User: How can a small binder grip a site where acidic and basic side chains lie among exposed tyrosines and aliphatic groups? The target is an antitoxin SocA-like Panacea domain-containing protein.

Target sequence: MKNSPTPRHRQEVALCILFDELEHPLRGRTYIQKLLFLFQQEVEAEFFYYVAGDYGPFSEKLYEVLEYCVEYDYVTEREMKNEDGIVRYEYEAGPAIEDVFGHGDHADLRAAARTVIEEYPAHDLQNLIEAVYSEYPKYARNSVY

Starting 63-residue minibinder: GRFAGLTPEERFELLKANIREAPAEAARQHAANPGLTLDEVDDLADKMVHDHNQQDRAEREAQ

A model of the two together, with the target as the first chain:
């Protein structure tokens, strides 16, 4: 009958566009959550369903899609360790990322991603969360921060 | 837990449980380590989710 793109495919495109436009890795999954939330608001699209979580907007599906993207090399996950032995994970565009985009260039999505990325150029989770709460206070209502 | 015999829906719900624990784990790590930045607290919570997902994947593949 109809052969519409699956919701998963649209979610993969959104996440991968964000990574493809970034010029540096992202550290930690909470940061990815907030940055993608802001990207989604800029596009005025609902790729992921967000609820008001303990640290602001949170989407369970985003973690699942990220794990899928890492499994298929659309996104590279790297384990990092500091001198105190604290492990962190960093994420960046992976070698297979172009497979997600097909033949489209996704220009409108890329422009929206660049707008958000340029607004938050430093990797500072506290600053990002505070910005989200200022602009989207309904997502702060359950915050423990 | 053992995932043998679970439907796809049941496996998804268990994965959600691991994911839902991330904010609570971040709060616990923050309380236990008040000198850490929020980025560092997120590192610890992210590791917990990663470790649980790897454990679940290994159990699934062993079935």
């Amino acid at each position: 009958m109809k052969n519409s793109p699956t919701p998963r495919h649209r979610q993969e495109v959104a996440l991968c566009i964000l990574f493809d436009e970034l010029e540096h890795p992202l550290r930690g999954r909470t940061y990815i959550q907030k940055l993608l939330f802001l990207f989604q608001q800029e596009v005025e699209a609902e790729f992921f369903y967000y609820v008001a979580g303990d640290y602001g907007p949170f989407s369970e599906k985003l973690y699942e899609v990220l794990e899928y993207c890492v499994e298929y090399d659309y996104v590279t996950e790297r384990e990092m360790k500091n001198e105190d032995g604290i492990v962190r994970y960093e994420y960046e565009a992976g070698p297979a990322i172009e497979d997600v985009f097909g033949h489209g260039d996704h220009a409108d999505l890329r422009a929206a991603a660049r707008t958000v990325i340029e607004e938050y150029p430093a990797h500072d989770l506290q600053n990002l969360i505070e910005a989200v709460y200022s602009e989207y206070p309904k997502y702060a209502r359950n915050s423990v921060y | 837990g053992r995932f043998a015999g679970l439907t796809p829906e049941e496996r998804f719900e268990l994965l959600k449980a691991n994911i839902r624990e991330a904010p609570a784990e971040a709060a616990r790590q923050h309380a236990a380590n008040p000198g850490l930045t929020l980025d560092e607290v997120d590192d610890l919570a992210d590791k917990m989710v990663h470790d649980h997902n790897q454990q679940d994947r290994a159990e699934r593949e062993a079935q």

Reply: It must cover nonpolar surface while finding partners for the polar groups it shields from water. All structures and binding effects here are computed, not measured. Each candidate modifies the best design so far, the template.

User: The first candidate has A22V and H30Y in helix 1, and D39N in helix 2. A22 touches target Y63, H30 touches target Y145, and D39 hydrogen-bonds to target H123 and L125. Which way does affinity shift?

Reply: Downward, by prediction. No reliable pose emerges, so the cause is unclear.

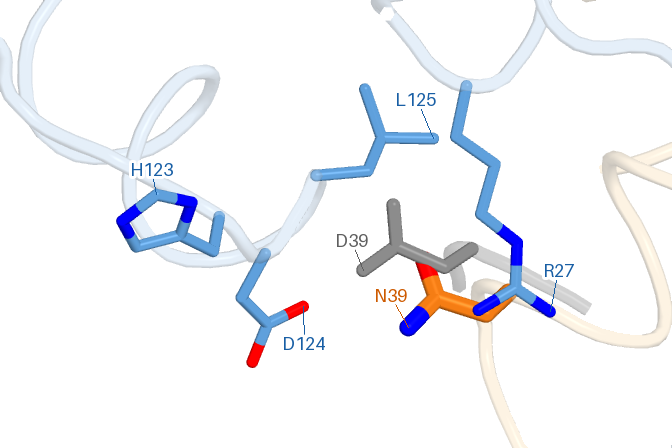
D39N near target R27, H123, D124 and L125, with the old side chain gray, the new one orange and target residues blue. Here and below, any dashes link polar atoms that lie close in one sampled model; some don't hold up in repeat predictions, and the text doesn't count them.

User: Would D39F with E40L raise or lower binding? Besides its hydrogen bonds, D39 lies near target D124, while E40 grazes target R27.

Reply: Lower it, the prediction says. The placement is uncertain, but phenylalanine cannot reproduce aspartate's hydrogen bonds, which may contribute.

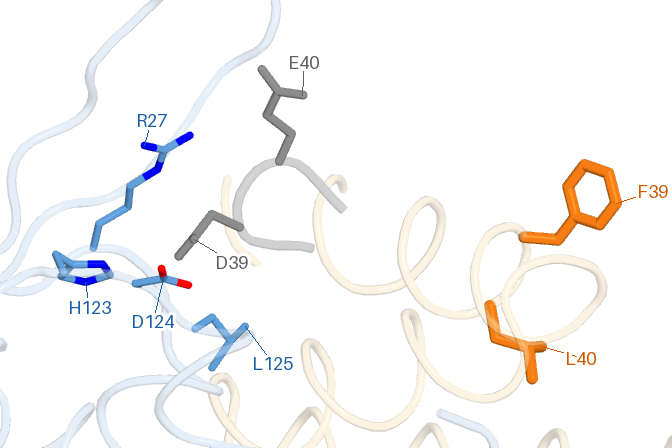
D39F and E40L, overlaid on the template's pose, near target R27, H123 and L125.

User: Helix 2's K47 rests against target V87 and Y89. Does K47L reduce the hold?

Reply: Yes, the predicted hold is reduced, with no dependable pose. Branched leucine may fit less well than flexible lysine.

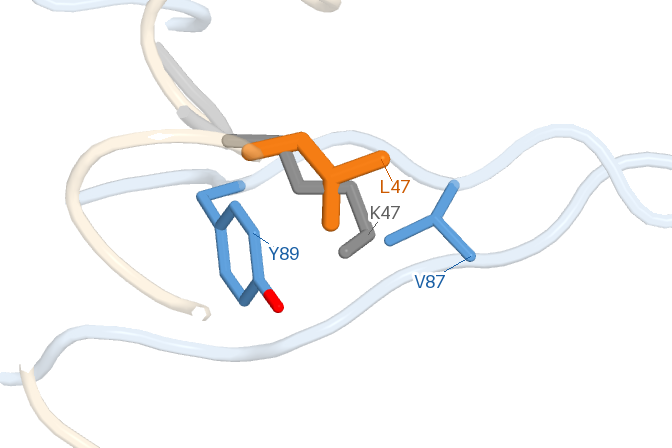
K47L beside target V87 and Y89.

User: H30 touches target Y145, helix 2's L38 meets target L125, Q126 and Y145, and D51 brushes target Y89. Following H30N, L38F and D51Q, how does the binder compare?

Reply: It is predicted to bind worse than the template. Its position is unresolved, and no single replacement can be blamed.

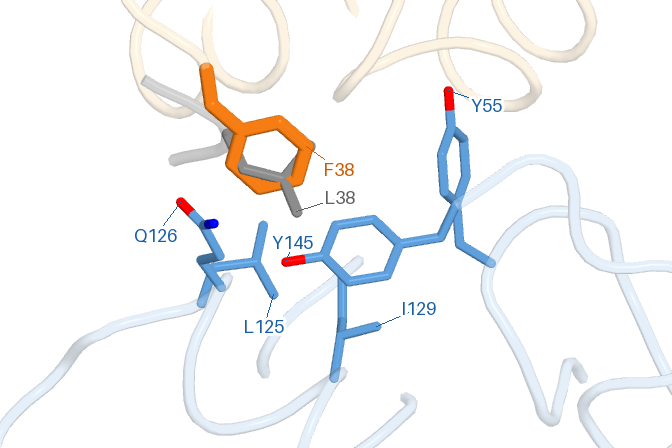
L38F among target Y55, L125, Q126, I129 and Y145.

User: Predict the shift for H30R, L38F and D42N. H30 and L38 share target Y145, and helix 2's D42 hydrogen-bonds to target T30.

Reply: Neither direction; computed affinity is about unchanged, so the template stays. F38 adds target I129, R30 has no stable partner, and N42 loses the bonds to target T30. Gains and losses may cancel.

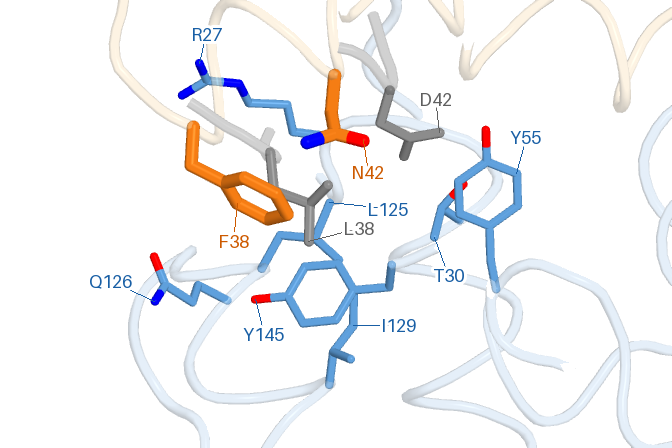
L38F and D42N near target T30, L125, I129 and Y145.

User: Helix 2's D43 forms a salt bridge with target R27 and leans on target R88. Would D43A raise or lower binding?

Reply: It is expected to raise it, and D43A enters the template. Alanine still touches target R88, which gains a salt bridge with binder D39, while binder E40 reaches target I86. A smaller, neutral side chain probably lets its neighbors settle better.

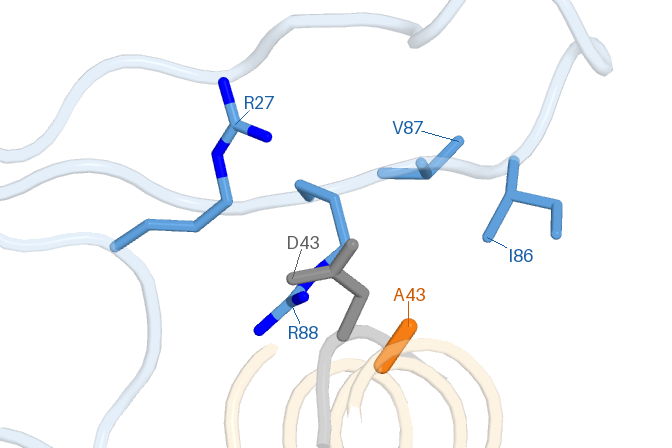
D43A beside target R27, I86, V87 and R88.

User: Neither A32 in helix 1 nor H52 in helix 2 steadily touches the target. Does A32E with H52F reduce the hold?

Reply: No, the predicted hold becomes far firmer, and both carry forward. Neither gains a lasting contact, but binder K16, A27 and D39 now meet target E64, D54 and N82, respectively. An indirect effect on the binder's fold is plausible, though neither replacement is isolated.

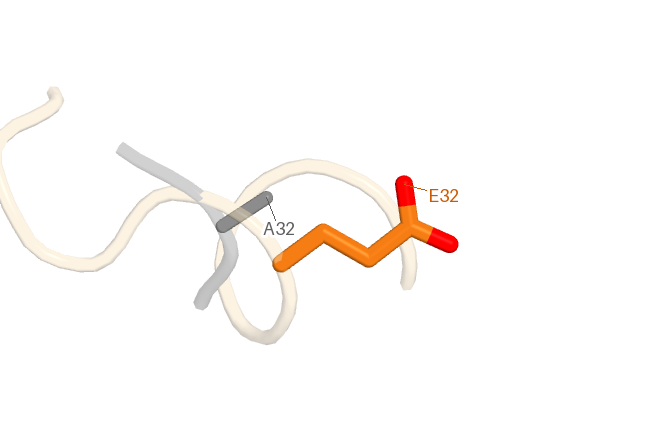
A32E, with no target residue close enough to draw.

User: E40 now rests on target I86. Following E40D, how does binding compare?

Reply: It is predicted to be far worse. D40 keeps that contact and pairs with target R88, but approaches negatively charged target D84. Binder K16 and A27 also lose their new contacts. Repulsion and altered seating may outweigh the salt bridge in this template.

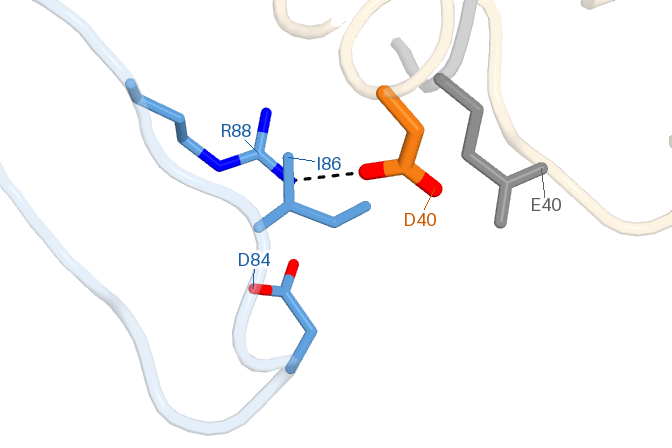
E40D near target D84, I86 and R88.

User: Which way do A26S, A27S and L38I shift affinity? In helix 1, A26 grazes target Y55 and A27 touches target D54 and Y55. L38 meets target L125, Q126, I129 and Y145.

Reply: Sharply downward, as modelled. Both serine residues form hydrogen bonds, but I38 trades target L125 and I129 for Y55. The new bonds may not repay the disturbed nonpolar packing.

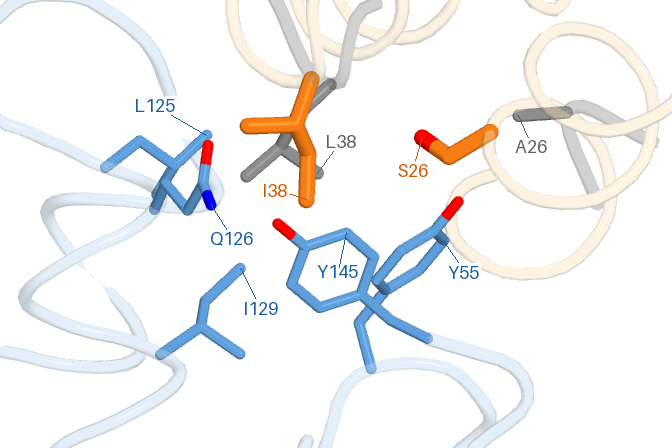
L38I and A26S near target Y55, L125, I129 and Y145.

User: Would A4V with E40D raise or lower binding? A4 sits in a loop without a steady target partner, and E40 touches target I86.

Reply: Lower it, by prediction. V4 stays unengaged, while D40 again approaches target D84, suggesting the same repulsion.

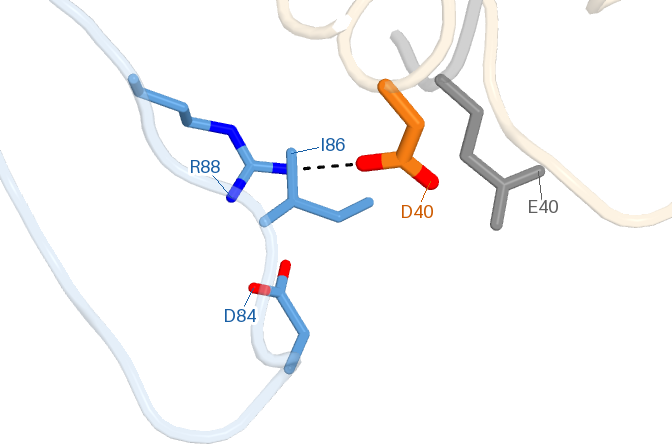
E40D beside target D84, I86 and R88.

User: Does that loop replacement, A4V, reduce the hold when paired with R57K? Helix 2's R57 forms a salt bridge with target E67.

Reply: Yes, the modelled hold weakens. Neither new residue steadily engages the target. Lysine's shorter reach probably costs the bridge, although A4V could contribute.

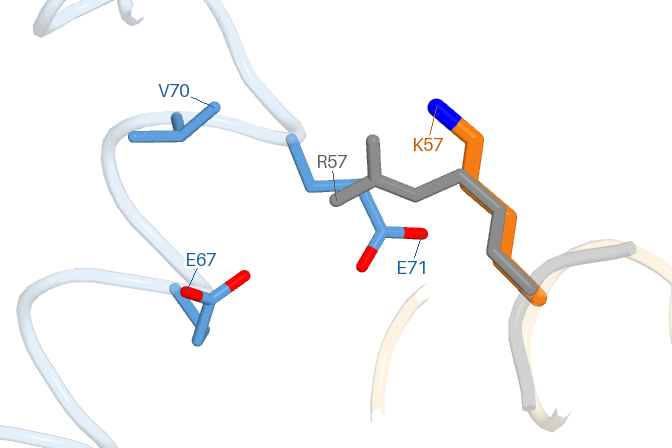
R57K near target E67, V70 and E71.

User: Along helix 2, D42 bonds to target T30 and R88, D46 pairs with target R29, and H50 hydrogen-bonds to target E77 and Y89. How does the binder compare following D42E, D46N and H50V?

Reply: It is expected to bind far worse, in a shifted pose. E42 and N46 keep hydrogen bonds but lose their salt bridges, and V50 offers only packing. Dismantling this polar network is the likely cost.

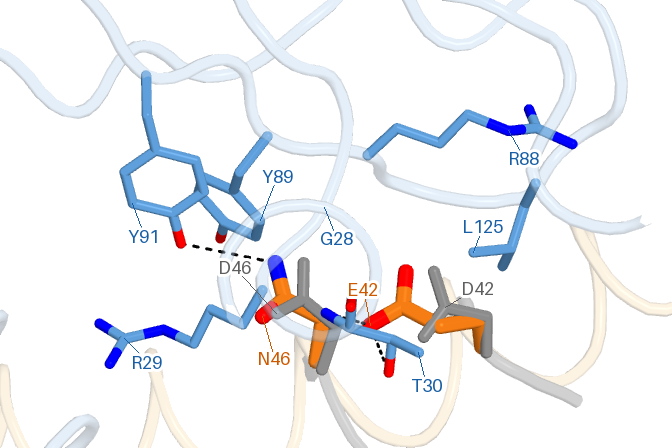
D42E and D46N near target R29, T30 and R88.

User: Predict the shift for E40A, V49A and R60E in helix 2. E40 touches target I86, V49 contacts target R29 and Y63, and R60 pairs with target E71.

Reply: Steeply downward, by prediction, with no trustworthy pose. The alanines offer less packing surface, and the reversed charge may repel target E71.

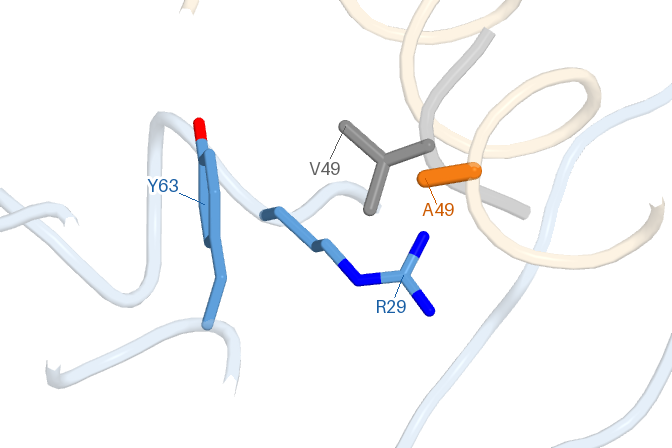
V49A beside target R29 and Y63.

User: Helix 1's E21 has no stable target contact. Would E21R raise or lower binding?

Reply: It is predicted to lower it greatly. R21 finds no steady partner either, yet binder K16, L38 and D39 lose contacts. Local contacts do not explain this result.

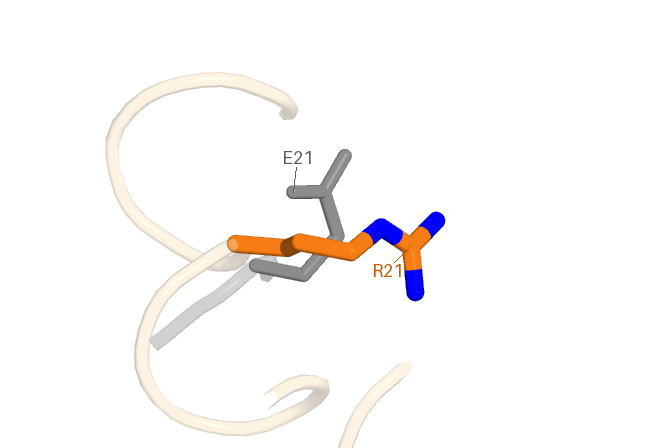
E21R, with no target residue near enough to show.

User: Do P23H, L38Y and E40D reduce the hold? Helix 1's P23 touches target F58, L38 meets target L125, Q126, I129 and Y145, and E40 touches target I86.

Reply: No, the predicted hold becomes firmer, and all three join the template. H23 keeps target F58, and Y38 keeps target Q126 and Y145. D40 remains near target D84 but now hydrogen-bonds to target N82, while binder F12 and L15 gain packing. Since E40D alone is unfavorable, its companions may reseat the binder in a way that accommodates it.

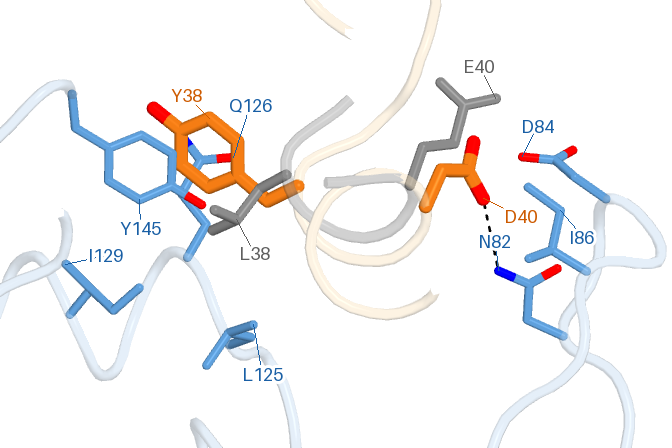
L38Y and E40D near target N82, D84, I86, Q126 and Y145.

User: Helix 1's F12 lies against target E60, K61 and E64. In helix 2, K47 touches target V87 and Q54 has no steady partner. Following F12H, K47R and Q54F, how does binding compare?

Reply: Computed binding is far worse. H12 and R47 only skim the target, F54 stays unengaged, and binder L15 loses packing. Histidine may cover the target's side-chain carbons less well than phenylalanine, but its effect is not isolated.

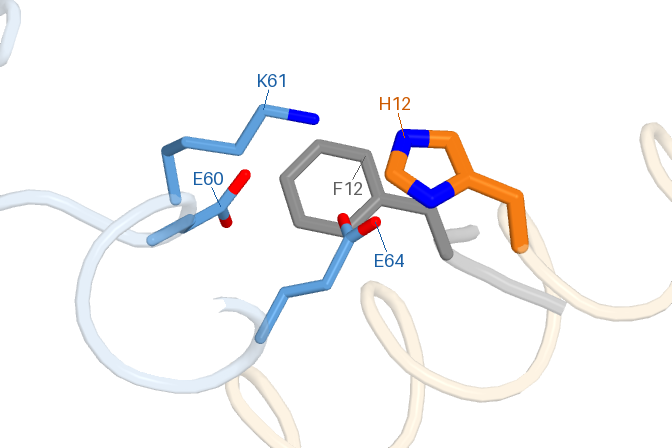
F12H beside target E60, K61 and E64.

User: Which design is best overall?

Reply: The one carrying P23H, A32E, L38Y, E40D, D43A and H52F, predicted to bind far better than the start, with a confidently modelled interface.

Final sequence: GRFAGLTPEERFELLKANIREAHAEAARQHAENPGLTYDDVDALADKMVHDFNQQDRAEREAQ

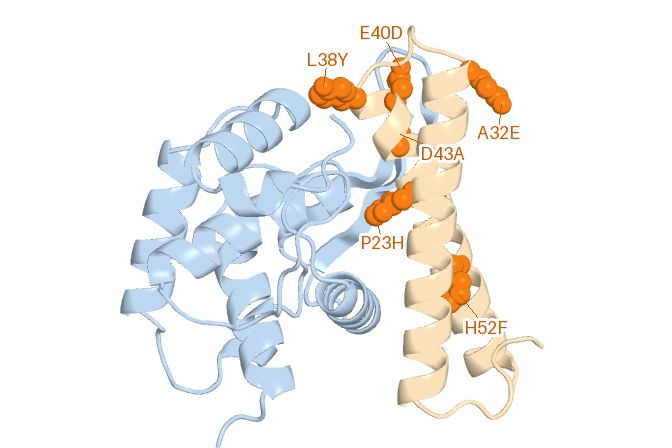
The final complex, with the target pale blue, the binder pale orange and replaced side chains as orange spheres.

User: What does this target want from a binder?

Reply: The predictions favor matched charges along helix 2: acidic D39, D42 and D46 facing target R88 and R29, and arginines at 57 and 60 facing target E67 and E71. Between them, binder H50 hydrogen-bonds to target E77 and Y89. They also favor a small residue at binder position 43, lysine at 47, nonpolar packing from F12, L15, I19 and V49, and leucine or tyrosine at 38 against target Q126 and Y145.

They disfavor candidates that strip those salt bridges or thin that packing, and aspartate at binder position 40 without accommodating changes. Binder positions outside the interface matter too: the predictions prefer E32 and F52 together, and glutamate over arginine at 21.